# Reading a nanobody interface, swap by swap

The target is an ORF6C domain-containing protein from Bacillaceae.

Target sequence: MSMMLSKGEQTRLRIGVSRRVFQFTKDKKEAARLFENLFHDIKEHFGVTSYKEVDRRYLLSAIRFIENWVPKKAS

Starting nanobody, numbered sequentially rather than by an antibody scheme: QLQLVESGGGLVQAGGSLRLSCTASGSTVFMGWFRQGPGKEREFVASINVGTGSAYYVDSVKGRFTISRDNAKNTLYLQMNSLKSEDTAVYYCAAAPSYSKHGEQHWGKGTRVTVSS

Backbone model:
Amino acid sequence: MSMMLSKGEQTRLRIGVSRRVFQFTKDKKEAARLFENLFHDIKEHFGVTSYKEVDRRYLLSAIRFIENWVPKKAS
Amino acid sequence: QLQLVESGGGLVQAGGSLRLSCTASGSTVFMGWFRQGPGKEREFVASINVGTGSAYYVDSVKGRFTISRDNAKNTLYLQMNSLKSEDTAVYYCAAAPSYSKHGEQHWGKGTRVTVSS
């Protein structure tokens, strides 16, 4: 509805995720795992089924969440 | 309750520079600049993580705009260089609240920037 992220705002979140993941690893398999984990954590934190569904009013909070995200230990 | 006050807007010729300021009345943890051009939707421009100093810019302003913060003055800056006519907009300061992870961002009233050709 009127609270949906614009295409540019969705892109901002996706790029943020990518930049954050690659701060932790250069390995393609590990990066794929971290992408899955970070997108999952966004959905859990904001109560949505896709990062694109984060309410526009919380865009800065979502960006902050991504920038402060730390991967879980594998073991 | 959090108040954000922008200043520094004005009329400038293409190629010129302006520095915008935004003073916050309380604690902030993540801040950004947005802009709304005539007849357009408000768009994200740049953000800064107050704790780490990490900055991000949309591609259209990279290399021309610099976001920064003076923590002692609780003030956010946007240095705008090599201004273009497409940068004409009302610029808004915004901040994520320090007390809520799901908090709605707070907005200033905006400061107008007009870039003449």

Every structure and outcome here is computed, and none has been confirmed by experiment.

## 1. F30R and G103V

What happens when the binder takes F30R in its CDR1 loop and G103V in CDR3? By the model, it is far less likely to bind than the parent, meaning the best design so far, and both swaps are dropped. F30 lies against the target's helical residues L60, I63, R64 and E67, while the G103 backbone hydrogen-bonds to target S61. The variant cannot be placed reliably. Arginine may be repelled by R64, or valine may strain a loop shaped around glycine.

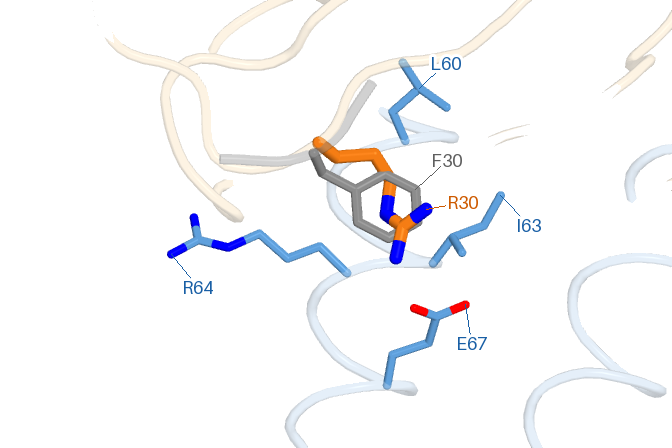
F30R overlaid on the parent's pose, with the old side chain gray, the new one orange, and target L60, I63, R64 and E67 blue. Each close-up shows one of several predicted models, with close polar atoms joined by dashes; the discussion ignores those that don't recur across predictions.

## 2. S47Y and Q105W

How do two aromatic rings fare, S47Y at the start of CDR2 and Q105W in CDR3? A much weaker binder is expected, so the parent stays. S47 hydrogen-bonds to target R12, and Q105 to the target backbone at R56, R57, L59 and L60. No dependable complex emerges for the variant, perhaps because one or both rings are too bulky for these close polar contacts.

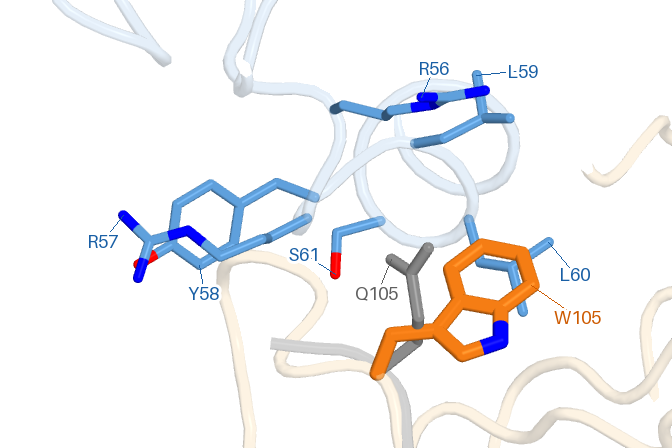
Q105W overlaid on the parent's pose, beside target R56 through S61.

## 3. H102Y and G103R

What about changing neighbors in CDR3, with H102Y and G103R? The model makes binding far less likely, and neither swap is kept. In the parent, H102 hydrogen-bonds to target H45 and rests against H45 and F46, while the G103 backbone engages target S61. The variant's position is uncertain. Losing glycine's flexibility could explain both this result and trial 1, but neither isolates it.

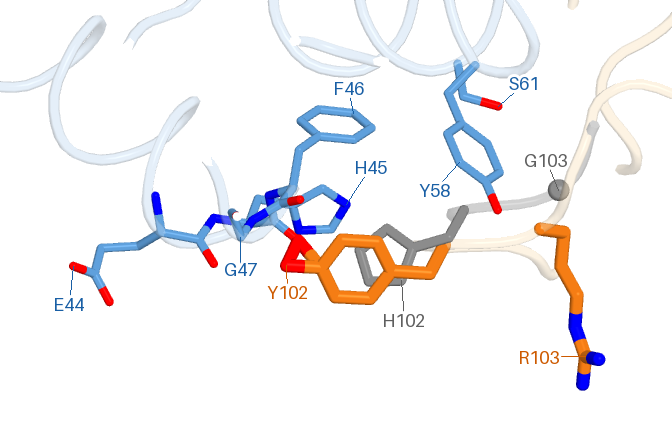
H102Y and G103R with target H45, F46, Y58 and S61.

## 4. S47G and Q105N

Suppose the side chains shrink, with S47G and Q105N? This variant is expected to be a far weaker binder and is set aside. It has no trustworthy predicted arrangement, so we can only infer the cause. Glycine lacks a hydroxyl to offer target R12, and asparagine's shorter reach may misplace its amide against the target backbone around R56 to L60.

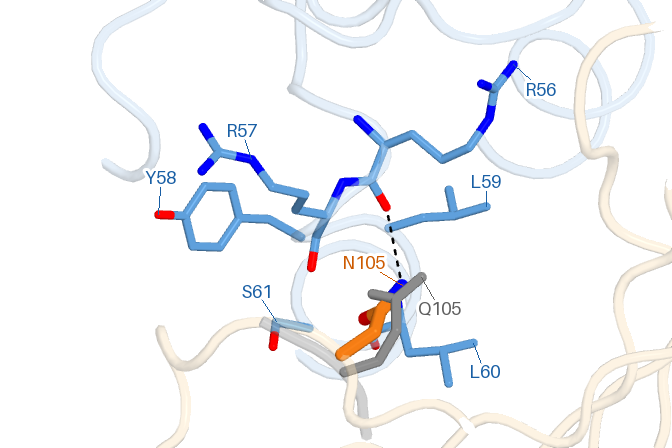
Q105N beside target R56 through S61.

## 5. E104K

What does reversing a CDR3 charge with E104K do? It leaves the design much less likely to bind, by the model, and the parent stands. E104 lies against target loop residues R57 and Y58 and forms a salt bridge with R57. With lysine, the prediction settles on no clear complex, plausibly because attraction to R57 becomes repulsion.

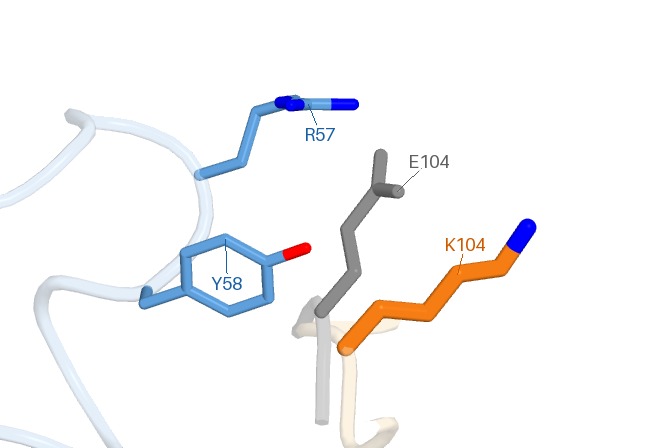
E104K overlaid on the parent's pose, near target R57 and Y58.

## 6. F30L and Q105S

How does the binder respond to F30L with Q105S? It is about as likely to bind as before, by the model, and the parent is retained. L30 still touches target L60, I63 and R64, though not E67. S105 keeps hydrogen bonds to the target backbone at R57, L59 and L60, but loses R56. Elsewhere, binder Y56 trades target I15 for E67. The smaller side chains seem to preserve the essential contacts, suggesting that neither the ring nor the glutamine is indispensable.

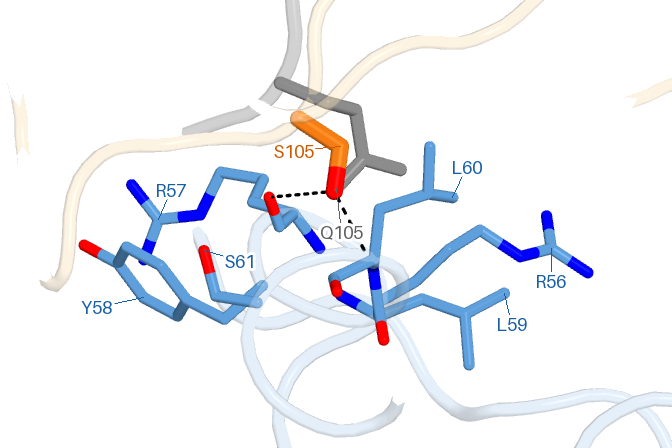
Q105S with target R56 through S61.

## 7. E104P

And proline in CDR3, through E104P? Expect a much weaker binder, so glutamate remains. The variant finds no reliable placement. Proline cannot form a salt bridge with target R57, and its ring restricts the backbone, which may also disturb the neighboring binder residues G103 and Q105.

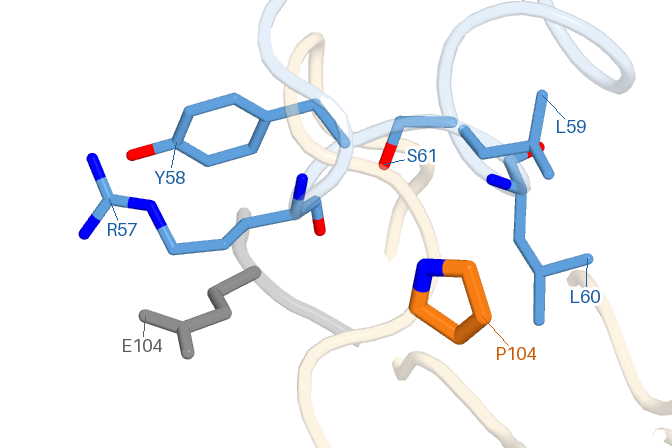
E104P overlaid on the parent's pose, beside target R57 through S61.

## 8. V29E

What follows from putting an acid in CDR1 with V29E? The design is more likely to bind, by the model, and becomes the parent. Valine simply rests against target R64, whereas glutamate forms a salt bridge with it. The binder also gains backbone hydrogen bonds from S100 and K101 to R64, and from A55 to target R19. A complementary charge may hold the flexible R64 where CDR3 can reach it too.

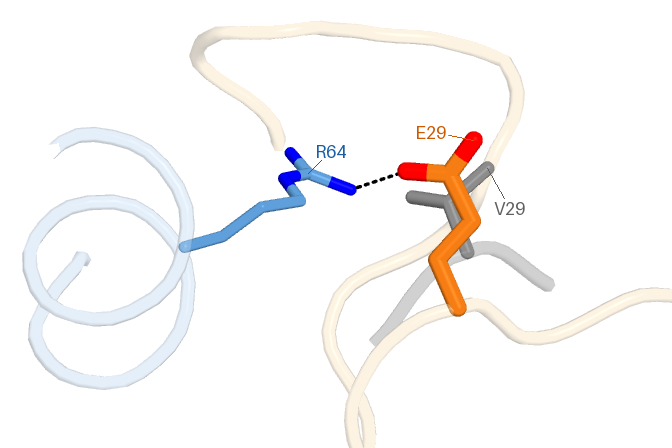
V29E beside target R64.

## 9. H102Q and E104D

How much do the chemically modest swaps H102Q and E104D matter? Together they give what is expected to be a far weaker binder, and both are discarded. In this parent, H102 hydrogen-bonds to target H45, and E104 lies against target R57 and Y58. The variant's docking is unresolved. Aspartate keeps the charge but may lack reach, while glutamine loses histidine's flat ring; either could be responsible.

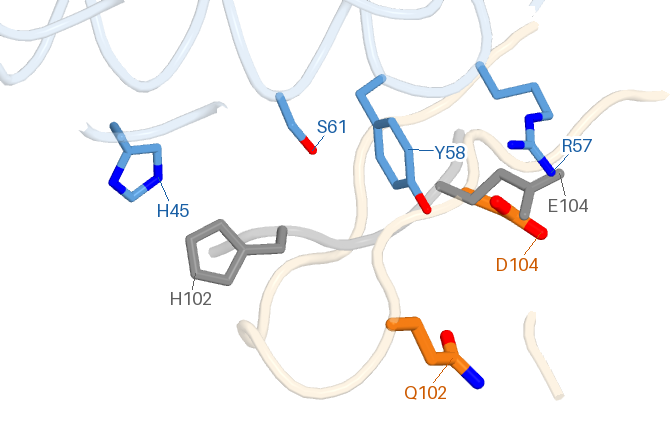
H102Q and E104D overlaid on the parent's pose, with target H45, R57, Y58 and S61.

## 10. A55T and A96V

What if two alanines grow branches, A55T at the end of CDR2 and A96V in CDR3? A stronger binder is expected, and both swaps carry forward. T55 retains the backbone hydrogen bond to target R19, and V96 stays against target L60. Binder K101 gains a backbone hydrogen bond to target S61, while binder S54, P97 and S100 lose hydrogen bonds. Valine may fill the space beside L60 better, but the contacts do not clearly explain the gain.

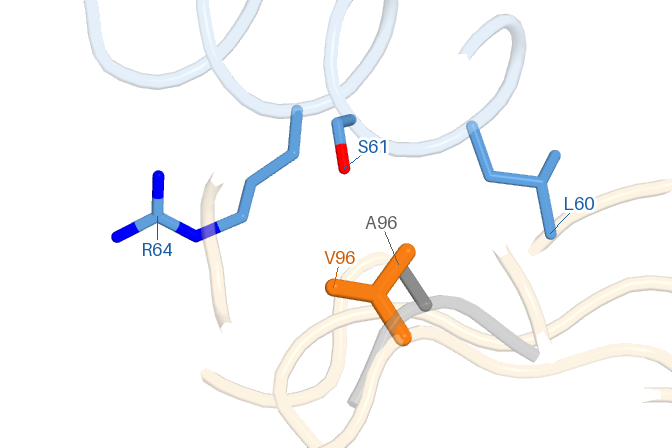
A96V with target L60, S61 and R64.

## 11. N49S

Does it matter which small polar residue sits in CDR2, as in N49S? It does: binding becomes far less likely, by the model, and asparagine stays. N49 hydrogen-bonds to target E67 and N68, whereas serine only grazes E67. Serine can make hydrogen bonds too, but it appears too short to make these.

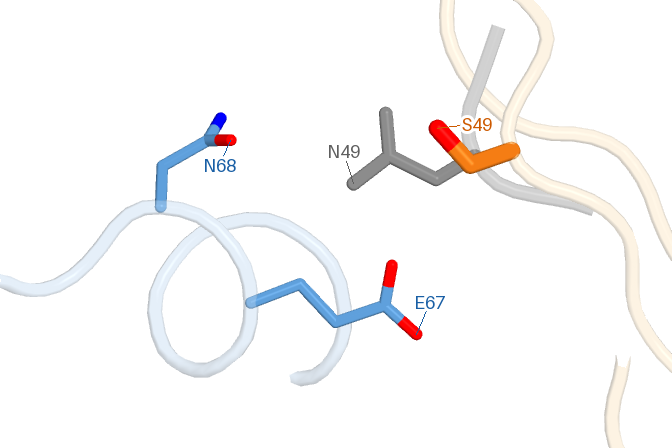
N49S beside target E67 and N68.

## 12. E104L

What comes of trading charge for a hydrophobic side chain with E104L? The result is expected to be a much weaker binder and is not kept. Leucine still lies against target R57 and Y58, but the salt bridge disappears, as does binder K101's backbone hydrogen bond to target S61. Taken with lysine and proline, this suggests that the position needs its negative charge as well as contact.

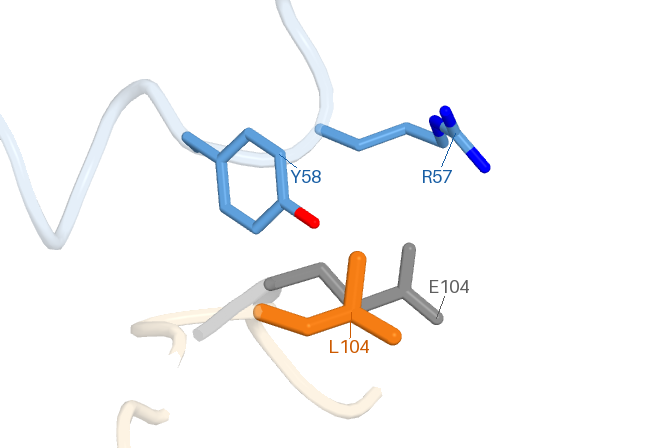
E104L beside target R57 and Y58.

## 13. F30Y and H102S

Where do two new hydroxyls, F30Y and H102S, leave the design? Far less likely to bind, by the model, so the parent holds. Y30 preserves phenylalanine's contacts and adds a hydrogen bond to target E67. S102, however, loses target H45 and merely brushes Y58. That loss looks the likelier cause, although the paired swaps leave tyrosine's own effect unknown.

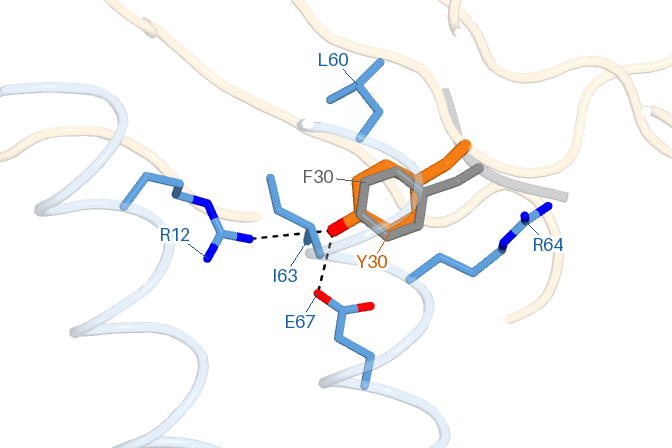
F30Y among target R12, L60, I63, R64 and E67.

## 14. S47R and A94L

What about S47R together with A94L, at the base of CDR3? The expectation is a much weaker binder, and both swaps are left behind. In the parent, S47 hydrogen-bonds to target R12 and A94 hardly reaches target L60. No credible complex is predicted for the variant. Arginine may crowd and repel R12, and leucine may disturb the foot of the binder's loop.

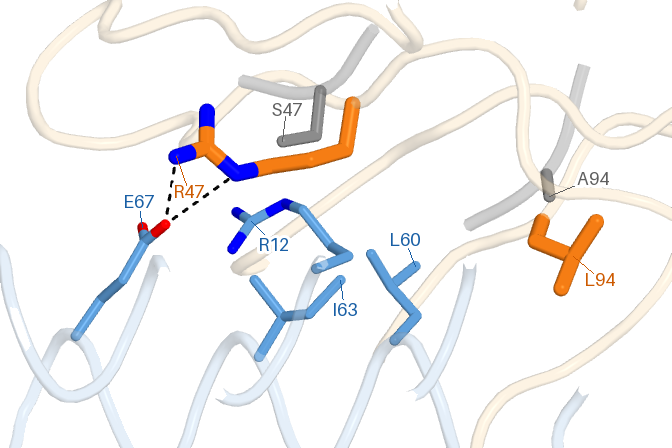
S47R and A94L with target R12, L60, I63 and E67.

## 15. E29D and F30Q

How does CDR1 fare with E29D and F30Q? By the model, this design is more likely to bind, and it takes over as parent. D29 maintains the salt bridge with target R64. Q30 still touches target L60 and I63, gives up R64, and hydrogen-bonds to E67. The backbones of binder P97 and S100 also regain hydrogen bonds to R64. Glutamine may suit this boundary between hydrophobic and charged surface, though neither swap can be credited separately.

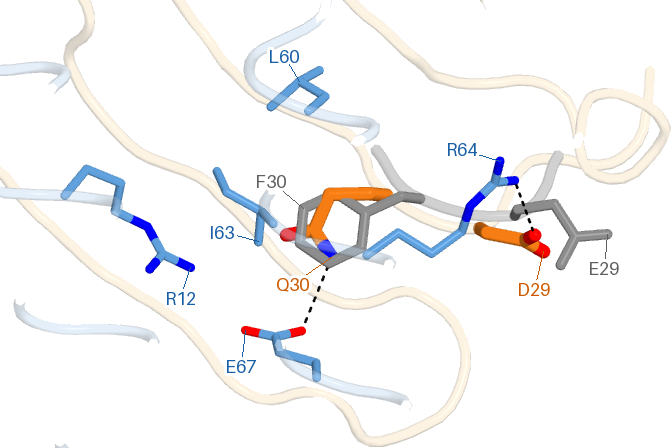
E29D and F30Q with target R12, L60, I63, R64 and E67.

## 16. N49H

Can a polar ring stand in for an amide, as in N49H? The variant is expected to be a far weaker binder, so N49 is retained. Asparagine hydrogen-bonds to target E67 in this parent. Histidine only leans on E67 and bonds to target N68 instead, which suggests that the particular hydrogen-bond partner matters.

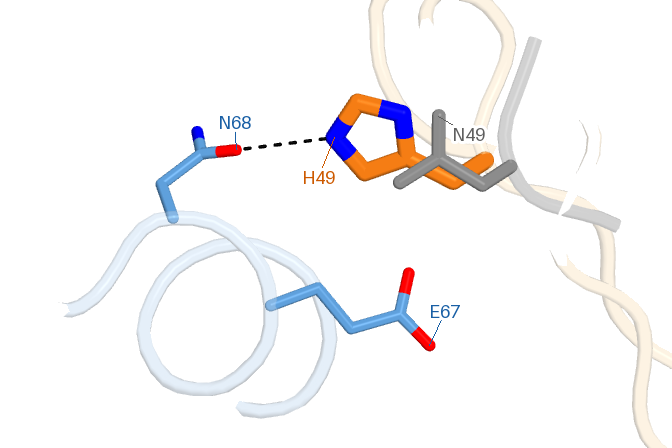
N49H beside target E67 and N68.

## 17. M31H and S47F

What is the effect of M31H, just after CDR1, combined with S47F? Binding is much less likely, by the model, and the parent is unchanged. M31 scarcely meets target L60, and H31 has no consistent partner. F47 gives up serine's hydrogen bond to target R12 and lies against target I63 and E67, while binder Q30 loses I63. The ring may intrude on Q30's space, or histidine may unsettle the nanobody's fold.

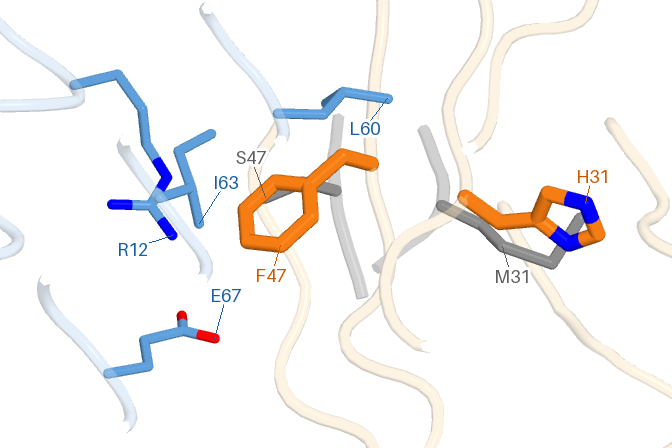
M31H and S47F with target R12, L60, I63 and E67.

## 18. N49E and A95V

Suppose N49E comes with A95V in CDR3? A far weaker binder is expected, and neither swap is adopted. The parent's N49 hydrogen-bonds to target E67, while A95 makes only glancing contact with target L60. The variant cannot be positioned with confidence. Repulsion between E49 and E67 is a reasonable guess, but valine may contribute.

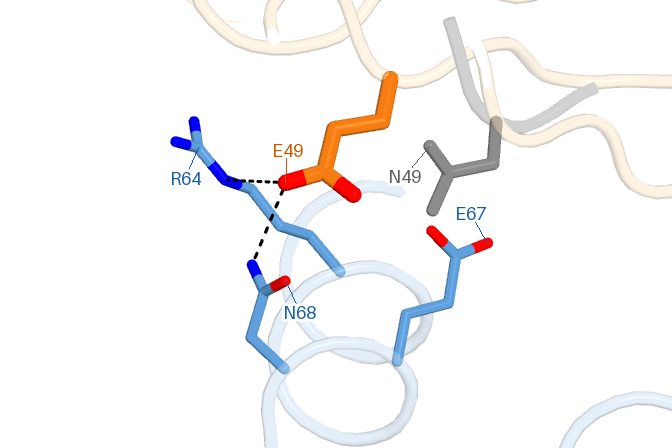
N49E near target R64, E67 and N68.

## 19. N49F

What does a nonpolar ring do in CDR2, with N49F? It makes the design much less likely to bind, by the model, and the parent stays. Phenylalanine touches target E67 without a hydrogen bond, and binder V96 loses contact with target S61. Serine, histidine and phenylalanine all give up the bond to E67, making that the simplest shared explanation.

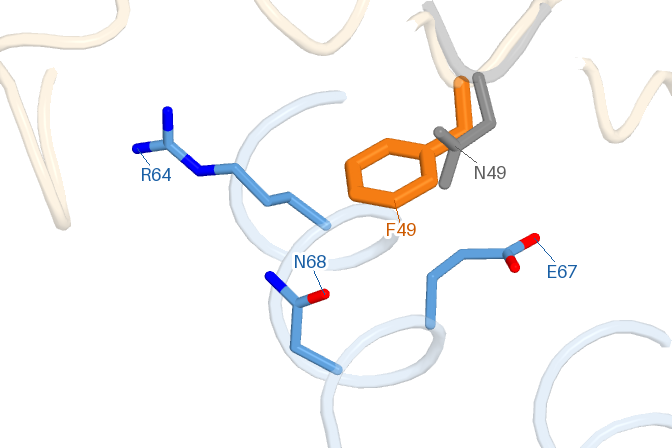
N49F near target R64, E67 and N68.

## The resulting design

The best design overall carries V29D, F30Q, A55T and A96V relative to the start. It is expected to be a far stronger binder than the starting nanobody, and its interface is predicted with confidence.

Its sequence: QLQLVESGGGLVQAGGSLRLSCTASGSTDQMGWFRQGPGKEREFVASINVGTGSTYYVDSVKGRFTISRDNAKNTLYLQMNSLKSEDTAVYYCAAVPSYSKHGEQHWGKGTRVTVSS

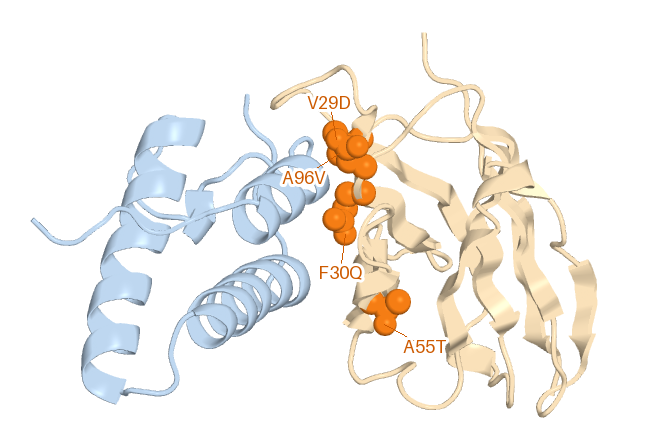
The whole complex, with the target pale blue, the binder pale orange, and side chains that differ from the start as orange spheres.

## What does this target want from a binder?

Along the target's helix from L59 to E67, the predictions favor a mixture of hydrophobic contact and well-placed polar groups. An acid at binder position 29 pairs with target R64, which also bonds to the CDR3 backbone. Binder Q30 and V96 cover target L60, and binder F34 and F44 cover L59. Binder Q30 and N49 both hydrogen-bond to target E67. The evidence for N49 and for an acid at 29 is the most direct, since D29, Q30, T55 and V96 arrive in paired swaps.

At the target's R56 to Y58 loop, the predictions favor glutamate at binder position 104 and a side chain at 105 that can hydrogen-bond to backbone: glutamine, or apparently serine. They also support keeping binder H102 against target H45, G103 beside target S61, and a small polar S47 by target R12, although these positions change only in pairs. Binder Y56 rests on target R12 and I15, and the T55 backbone meets target R19.

The predictions argue against placing like charges opposite the target's R12, R57, R64 or E67, adding bulk at binder positions 47 and 103, and exchanging the hydrogen bond at 49 or the salt bridge at 104 for surface contact alone.